Designing a minibinder against a DRBM domain-containing protein

The target is a DRBM domain-containing protein from Pleosporales, possibly just one domain of it.

Target sequence: MTERTRTRREPLPNLRGEDETEIQLLTQLIESGAWMLSPLRPPTCVIGRIPPEEVTDGGPKYCVSLYSMGNGGVKGLDSGPKHGLTRKEALSKLLFQVETELGRMMITDKREKREREEVRDREERRAGGSGNN

Starting binder sequence: MEDKVSAEELEEIVKELKKKAKEAGLQLEVELSEDRGVKVPIKNPDGTYVLRVFFPLEDDDFFFVVRYDGDSLKIYLKKR

Co-folded model of the target and the binder:
């Protein structure tokens, strides 16, 4: 049980203004995107630190998650934790998932809108064409 | 596949998205991604981010080159 030094091998997270600004940007982008995916129950991005005694060599030190107060979760998003060696890495992984799901949603919305217009146009031709003769 | 998009379809979506962004007073940019797709940042006039979207491509061997042409957004498919 004897350690010759305190467990200080790993420095505290860098809290200088530049690092904190980047963390805030990533968090804002994640939450903005997640809100668009789930506007009724907007989730909050939460950053956690894995206890130093549980960190494996080369393993993750941080995790980030999306929390929502409802049963719905974030539509089309696996909101389970993303892990990284740094807060930036973990947040970047979560942001990529959010960005991707936003793109998928926009693709789906476009395709569904096009399909509804095609159905409407077909019904108008049927009603109008049949009545003319 | 997982709702991937063709270059033609992406051009249509981005064109519509650019129109909506302009109506809201926002800037839309398009960036190539190492992850076989296109990232689309949407920003305030001061350059701060509002949103970023990623559109995965159907063809993993290509990526887009995006250029502004005045008010027109041009997207070119370029093989790496």
């Amino acid at each position: 049980m004897t350690e010759r030094t305190r467990t200080r091998r790993e420095p505290l997270p860098n809290l200088r203004g530049e690092d904190e600004t980047e963390i805030q940007l990533l968090t804002q982008l994640i939450e903005s995107g997640a809100w668009m995916l789930s506007p009724l129950r907007p989730p909050t991005c939460v950053i956690g630190r894995i206890p130093p005694e549980e960190v494996t060599d080369g393993g993750p030190k941080y995790c980030v998650s999306l929390y929502s107060m409802g049963n719905g979760g974030v539509k089309g998003l696996d909101s389970g934790p993303k892990h990284g060696l740094t807060r930036k890495e973990a947040l970047s992984k979560l942001l990529f998932q959010v960005e991707t799901e936003l793109g998928r949603m926009m693709i789906t919305d476009k395709r569904e809108k096009r399909e509804r217009e095609e159905v409407r146009d077909r019904e108008e031709r049927r009603a109008g064409g049949s009545g003319n003769n | 596949m997982e709702d991937k998009v063709s270059a033609e379809e992406l051009e249509e979506i981005v064109k519509e998205l650019k129109k909506k962004a302009k109506e809201a007073g926002l800037q839309l940019e398009v960036e190539l991604s190492e992850d076989r797709g296109v990232k689309v940042p949407i920003k305030n006039p001061d350059g701060t981010y509002v949103l970023r979207v990623f559109f995965p491509l159907e063809d993993d061997d290509f990526f887009f080159v995006v250029r502004y042409d005045g008010d027109s957004l041009k997207i070119y498919l370029k093989k790496r």

Every structure and binding outcome here comes from prediction, and none has been measured.

Trial 1. The predicted effect of mutating the binder's Val50 to Arg, Leu51 to Thr and Val53 to Lys is severely detrimental. All three lie on strand 3. Val50 only grazes the target, but Leu51 rests against target Met36 and Leu102, and Val53 against Leu102 and Met106. The variant cannot be placed reliably, plausibly because polar and charged groups suit this greasy patch poorly. The starting design stays.

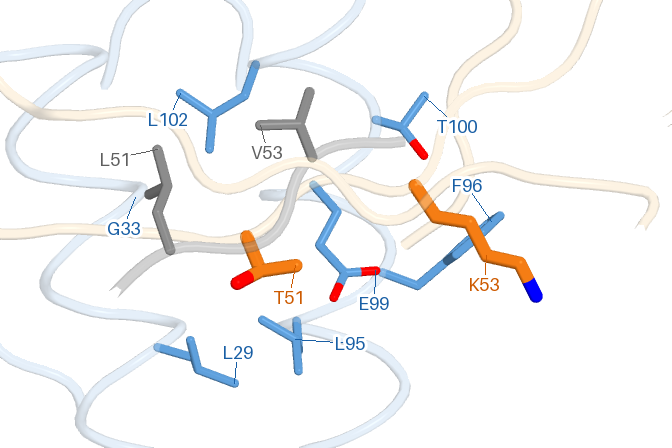
Leu51 to Thr and Val53 to Lys, laid onto the earlier pose near target Leu29, Glu99 and Leu102, with old side chains gray, new ones orange and target residues blue. Throughout, dashed lines are the polar contacts of just the one model drawn; the discussion ignores those that don't recur across predictions.

Trial 2. With Asp3 to Gly, Phe62 to Tyr and Arg80 to Gln, the binder's predicted affinity rises sharply. Asp3, in the N-terminal loop, gives up its contact with target Arg104 and its hydrogen bond to Thr108, while binder Met1 gains a backbone hydrogen bond to target Arg111. Glycine's flexibility may let the loop settle differently. Positions 62 and 80 make no lasting target contact, but no mutation can be credited alone. All three are carried forward.

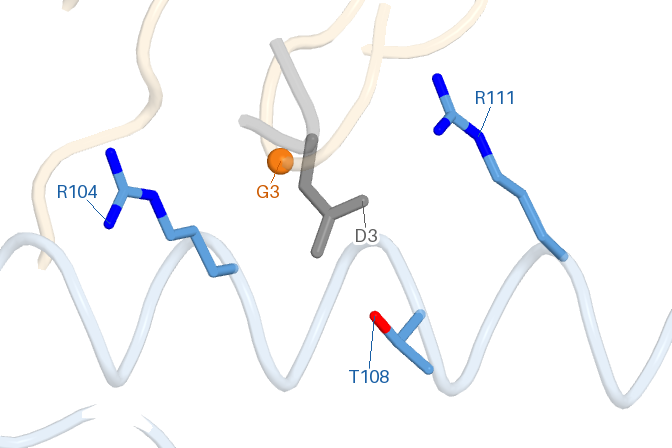
Asp3 to Gly, with target Arg104, Thr108 and Arg111.

Trial 3. Modeling suggests that Glu16 to Gln with Val53 to Tyr greatly loosens binding relative to the best design so far. Glu16, on helix 1, forms a salt bridge with target Lys110 that a neutral amide cannot reproduce. Tyrosine may also be too bulky for valine's place against target Leu102 and Met106. No dependable pose emerges to separate these explanations, and both mutations are dropped.

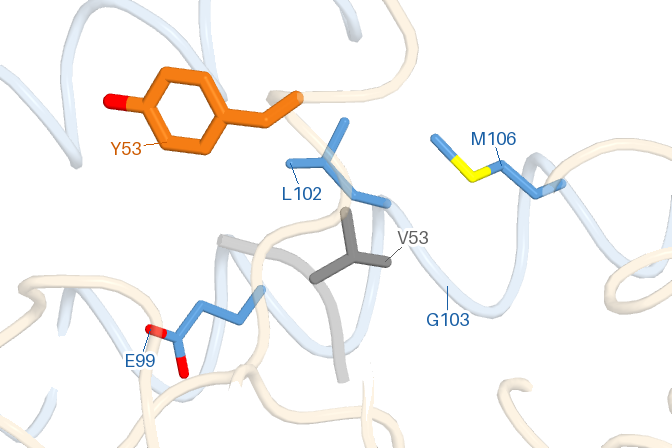
Val53 to Tyr, laid onto the earlier pose beside target Leu102, Gly103 and Met106.

Trial 4. The variant with Met1 to Gln, Val5 to Trp and Glu58 to Asp behaves in prediction as a badly compromised binder. Beforehand, these loop residues supply a backbone hydrogen bond to target Arg111 (Met1), a nonpolar contact with Ile107 (Val5) and a salt bridge with Arg111 (Glu58). The new pose is uncertain. Tryptophan might crowd the site, or the shorter aspartate might fall short of its partner. None is kept.

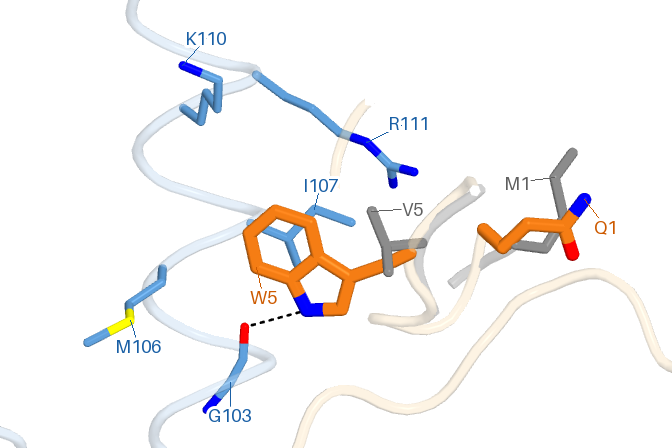
Val5 to Trp and Met1 to Gln, with target Ile107, Lys110 and Arg111.

Trial 5. For Leu51 to Val with Phe55 to Lys, predicted affinity is greatly decreased. On strand 3, Leu51 meets target Met36 and Leu102, and Phe55 lies across Gly103, Met106 and Ile107. Glycine leaves room on a helix surface that a flat ring can fill. Putting a charge there is the more drastic change and the likelier cause, although the variant has no reliable pose to inspect. Both mutations are discarded.

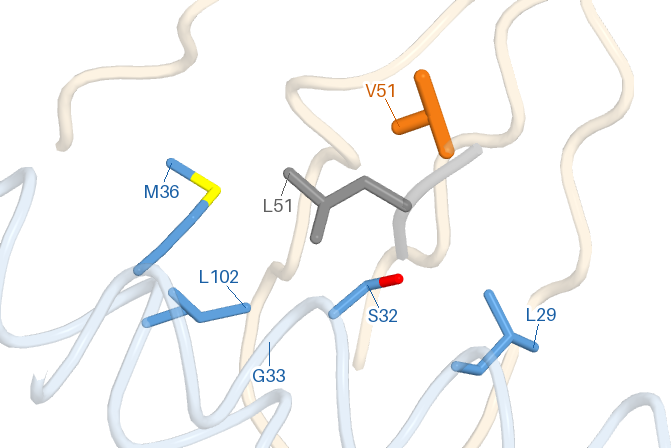
Leu51 to Val, laid onto the earlier pose near target Leu29, Met36 and Leu102.

Trial 6. The modeled interface with Met1 to Glu, Arg52 to His and Phe54 to His is likely much worse than that of the best design so far. Position 1 loses its hydrogen bond to target Arg111. On strand 3, His52 touches target Leu29 and Glu99 but lacks arginine's salt bridge to Glu99. His54 keeps the backbone hydrogen bond to Glu99 and the contact with Phe96, and trades packing against Thr100 for a hydrogen bond. Binder Lys39 picks up a salt bridge to Glu99, but the new polar contacts apparently do not make up the losses. Nothing is retained.

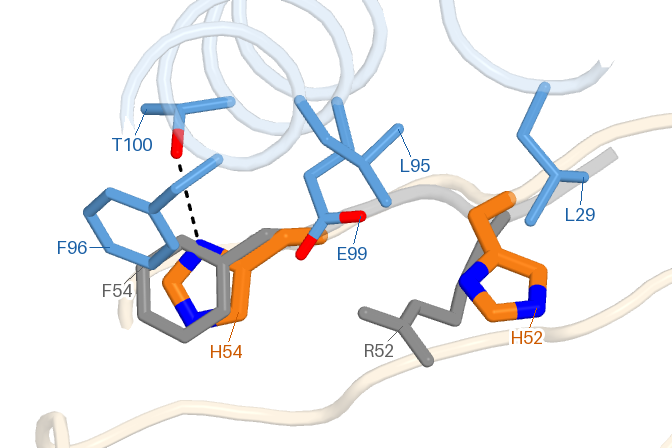
Phe54 to His and Arg52 to His, with target Leu29, Phe96, Glu99 and Thr100.

Trial 7. The computed effect of Met1 to Ser and Pro41 to Ile on binding is favorable. Ser1 preserves the backbone hydrogen bond to target Arg111, and position 41, on strand 2, stays clear of the target. Elsewhere, binder Lys39 gains a salt bridge with target Glu99, and Leu51 loses contact with Leu102. Replacing proline may relax the strand and reposition Lys39, though the two mutations are not separated. Both join the best design so far.

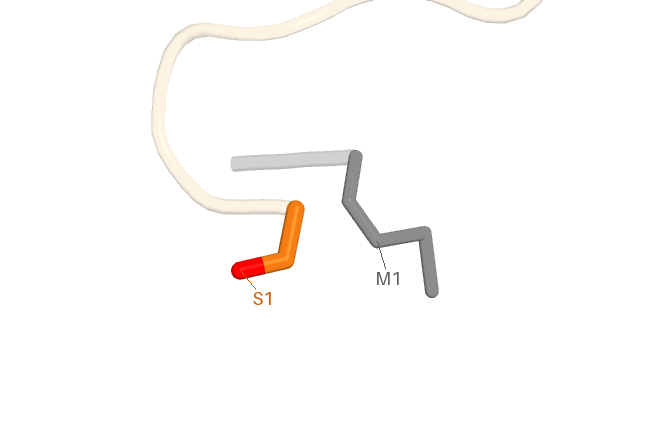
Met1 to Ser, with no target residue near enough to draw.

Trial 8. With Glu2 to Asn and Lys4 to Pro, predicted affinity falls. In the N-terminal loop, Glu2 has no stable partner and Asn2 only brushes target Arg111. Pro4 keeps the backbone hydrogen bond to Arg111, and binder Gly3 adds another. The contacts do not explain the decline, and the pair is set aside.

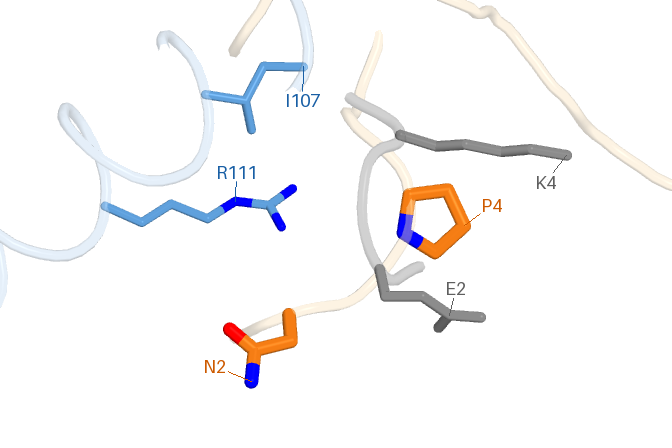
Lys4 to Pro and Glu2 to Asn, with target Ile107 and Arg111.

Trial 9. The model suggests that Leu51 to Glu, Phe54 to Tyr and Phe55 to Val together loosen binding drastically, leaving no trustworthy pose. Along strand 3, a charge replaces the leucine beside target Met36, a hydroxyl is added to the ring against Phe96, Glu99 and Thr100, and a small side chain replaces the ring over Gly103, Met106 and Ile107. Any of these could disturb the packing. All are dropped.

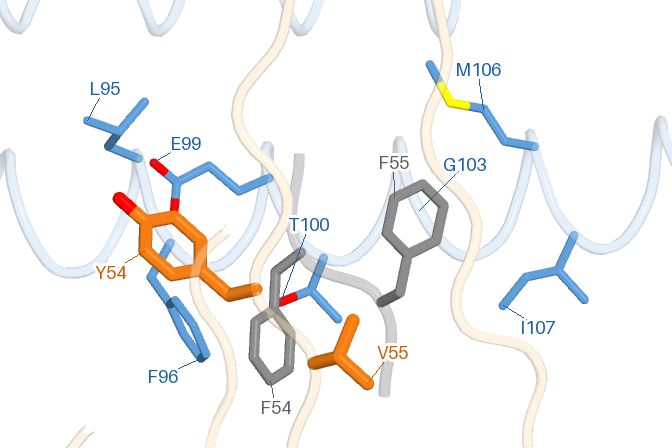
Phe54 to Tyr and Phe55 to Val, laid onto the earlier pose near target Phe96, Glu99, Gly103 and Ile107.

Trial 10. The variant with Asp35 to Glu and Phe54 to Trp is predicted to be a weaker binder. Trp54 retains phenylalanine's contacts with target Phe96, Glu99 and Thr100, including the backbone hydrogen bond, so the larger ring fits but finds no new partner. In the loop, Glu35 loses the contact Asp35 makes with target Phe96, which may account for the decline. Neither is kept.

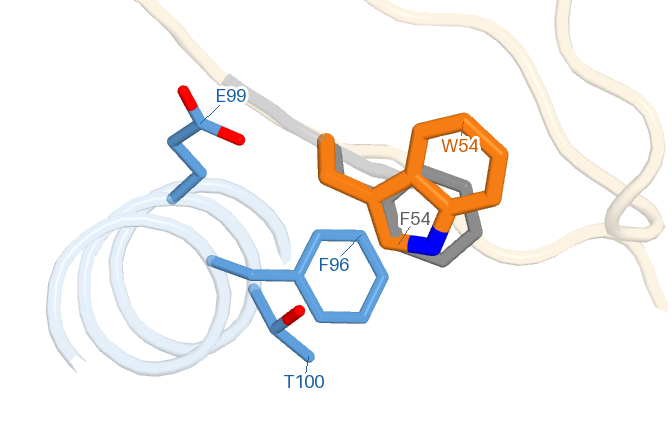
Phe54 to Trp, with target Phe96, Glu99 and Thr100.

Trial 11. For Glu9 to Ile with Phe55 to Ile, computed affinity is sharply decreased. On helix 1, Ile9 lies against target Lys110, Arg111 and Arg114 but cannot form glutamate's salt bridges to the two arginines. Ile55 reaches only target Ile107, leaving Gly103 and Met106. Binder Lys4 also loses its hydrogen bond to Arg111, and Lys39 its packing against Glu99. Charge pairing and nonpolar coverage both seem to suffer, and the variant is discarded.

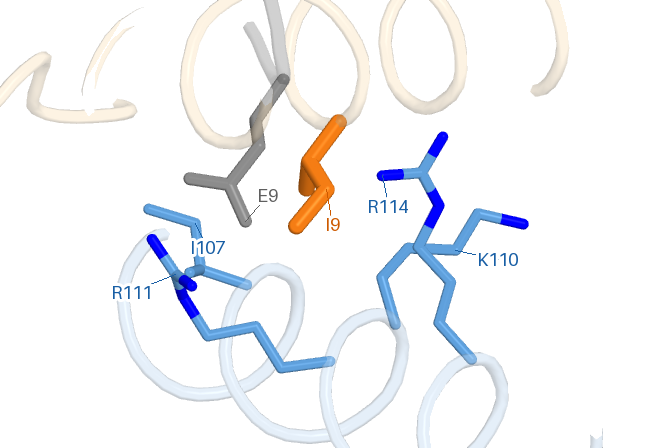
Glu9 to Ile, with target Lys110, Arg111 and Arg114.

Trial 12. The predicted interface with Glu12 to Arg and Leu51 to Ala is likely about equal to that of the best design so far. On helix 1, Arg12 gives up a salt bridge with target Lys110 and brings positive charge near Arg114, which loses its bridge to binder Glu9. Ala51 no longer reaches target Met36. These losses cost surprisingly little, suggesting that neither Glu12 nor Leu51 is essential. With no gain, the mutations are not adopted.

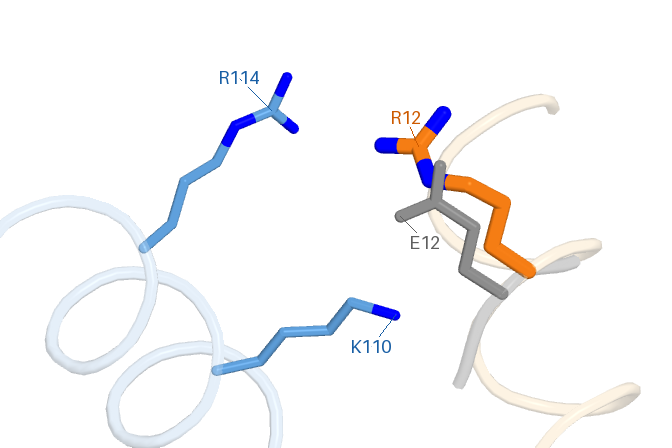
Glu12 to Arg, with target Lys110 and Arg114.

Trial 13. The modeled effect of Glu12 to Asp, Ser33 to Glu and Leu51 to Arg is detrimental. Asp12 loses the salt bridge to target Lys110, and Arg51 keeps the contact with Met36. In the loop, position 33 loses its faint contact with target Phe96, and binder Asp35 also leaves that ring. Since trial 12 tolerates losing the Glu12 bridge, the disturbed loop or the charge beside Met36 is the likelier cause. All three are dropped.

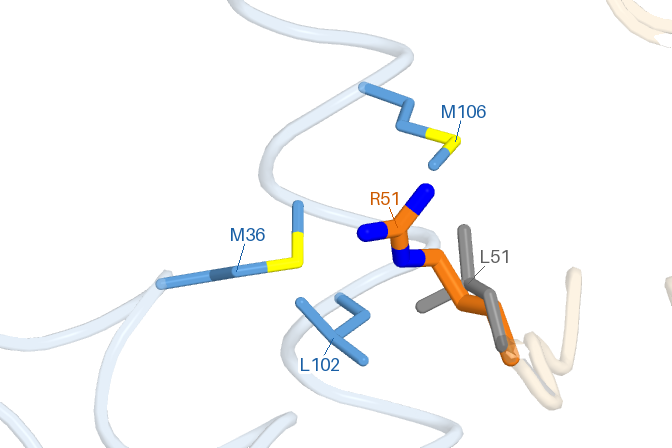
Leu51 to Arg, with target Met36, Leu102 and Met106.

Trial 14. With Lys4 to Pro, Glu16 to Asp and Lys39 to Leu, predicted affinity falls. Pro4 and Gly3 both make backbone hydrogen bonds to target Arg111, as in trial 8, and Asp16 preserves the bridge to Lys110. The clear loss is on strand 2, where Leu39 cannot pair with target Glu99. Proline is also shared with that earlier weaker variant, so the cause remains open. None is carried forward.

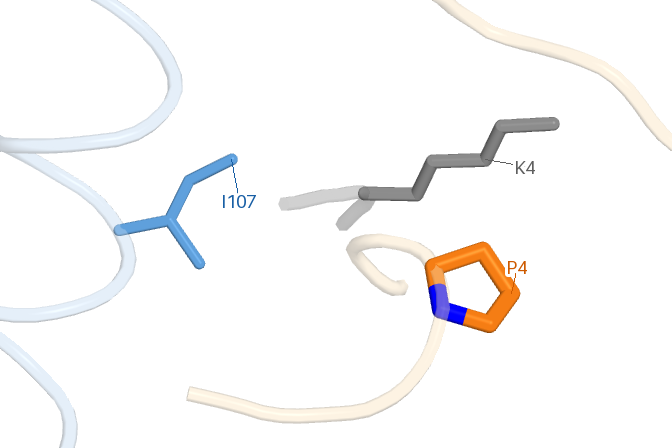
Lys4 to Pro, with target Ile107.

Trial 15. The modeled complex suggests that Ser33 to Tyr, Tyr49 to Trp and Phe55 to Tyr loosen binding greatly. Tyr33 gains contact with target Phe96 while binder Asp35 loses it. In another loop, Trp49 keeps target Leu29 but loses Leu25. Tyr55 still covers target Gly103 and Ile107 but misses Met106, so even an added hydroxyl may upset this fit. The variant is set aside.

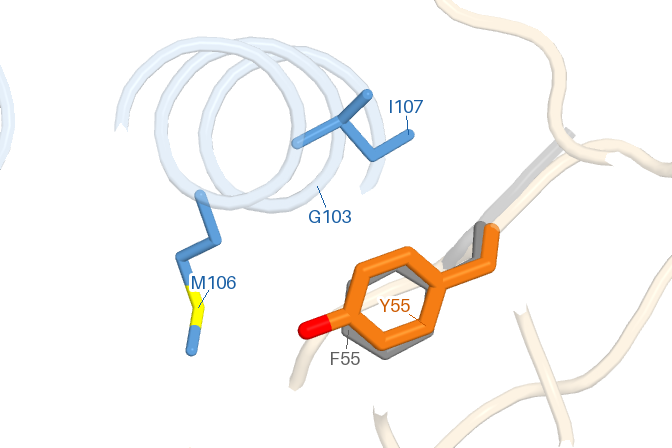
Phe55 to Tyr, with target Gly103, Met106 and Ile107.

Trial 16. The variant with Gly3 to Asp, Val5 to Leu and Lys39 to Leu behaves in prediction as a compromised binder. The restored Asp3 makes no lasting target contact, and Leu5 loses valine's contact with target Ile107, suggesting that the N-terminal loop has shifted. Leu39 again forfeits the salt bridge to target Glu99. Either change could contribute, and no mutation is kept.

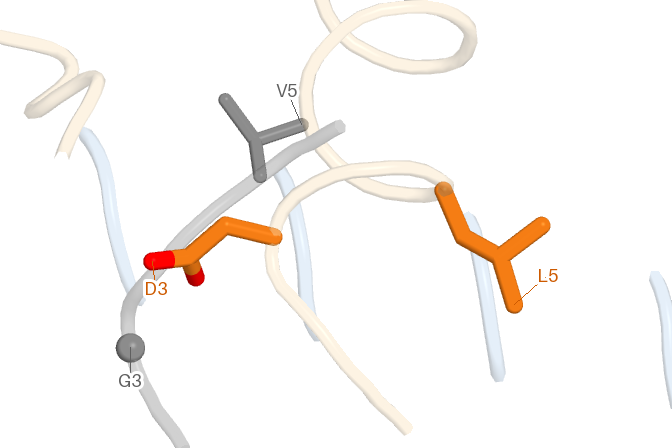
Val5 to Leu and Gly3 to Asp, with the old binder laid onto the new pose and no target residue near enough to draw.

Trial 17. For Glu9 to Met, Leu17 to Phe and Pro56 to Val, predicted affinity is decreased. Met9 lies against target Lys110, Arg111 and Arg114 without glutamate's salt bridges, although binder Glu8 now pairs with Arg114. Also on helix 1, Phe17 gains contact with target Met106, while position 56 on strand 3 stays marginal. As in trial 11, nonpolar contact seems a poor substitute for charge at position 9. The mutations are dropped.

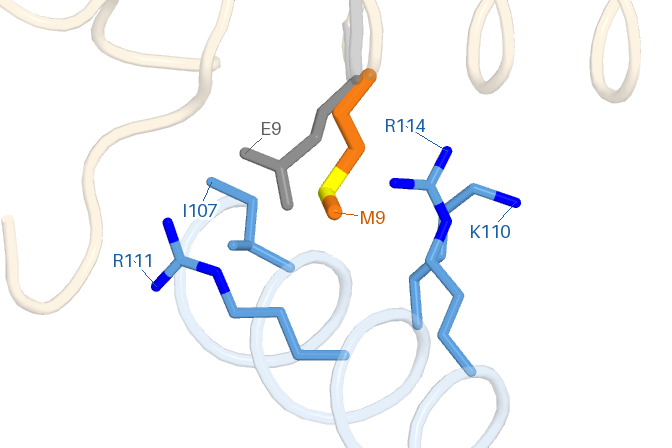
Glu9 to Met, with target Ile107, Lys110, Arg111 and Arg114.

The best design overall comes from trial 7 and carries Met1 to Ser, Asp3 to Gly, Pro41 to Ile, Phe62 to Tyr and Arg80 to Gln. It is predicted to bind far better than the start, with a confidently modeled interface.

Final binder sequence: SEGKVSAEELEEIVKELKKKAKEAGLQLEVELSEDRGVKVIIKNPDGTYVLRVFFPLEDDDYFFVVRYDGDSLKIYLKKQ

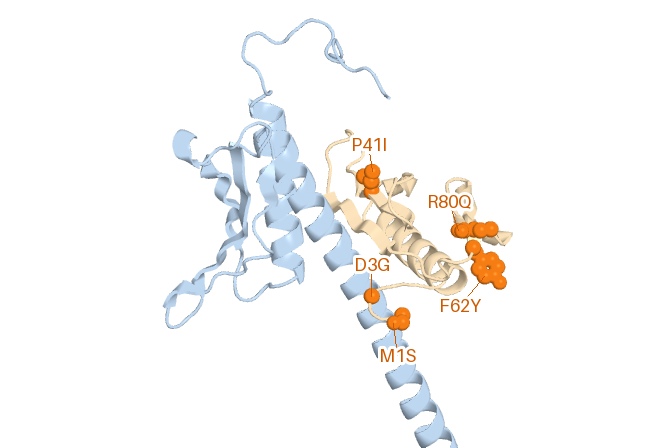
The whole final complex, with the target pale blue, the binder pale orange and side chains that differ from the start as orange spheres.

The predictions favor a nonpolar core on binder strand 3: a compact Val53 against target Leu102 and Met106, Phe54 against Phe96, Glu99 and Thr100, and Phe55 over Gly103, Met106 and Ile107. Every variant altering position 53 or 55 fares far worse, though always with other mutations present. Position 51 seems more forgiving, at least of alanine.

Around this core, the predictions favor complementary charge: Lys39 and Arg52 toward target Glu99, Glu9 toward Arg111 and Arg114, and an acid at position 16 toward Lys110. At the edges, they favor keeping Tyr49 against target Leu25 and Leu29, Asp35 against Phe96, and an N-terminal loop with Gly3 and Val5 whose backbone reaches Arg111. They disfavor putting charge into the core, enlarging its side chains, and replacing Glu9 or Lys39 with nonpolar residues.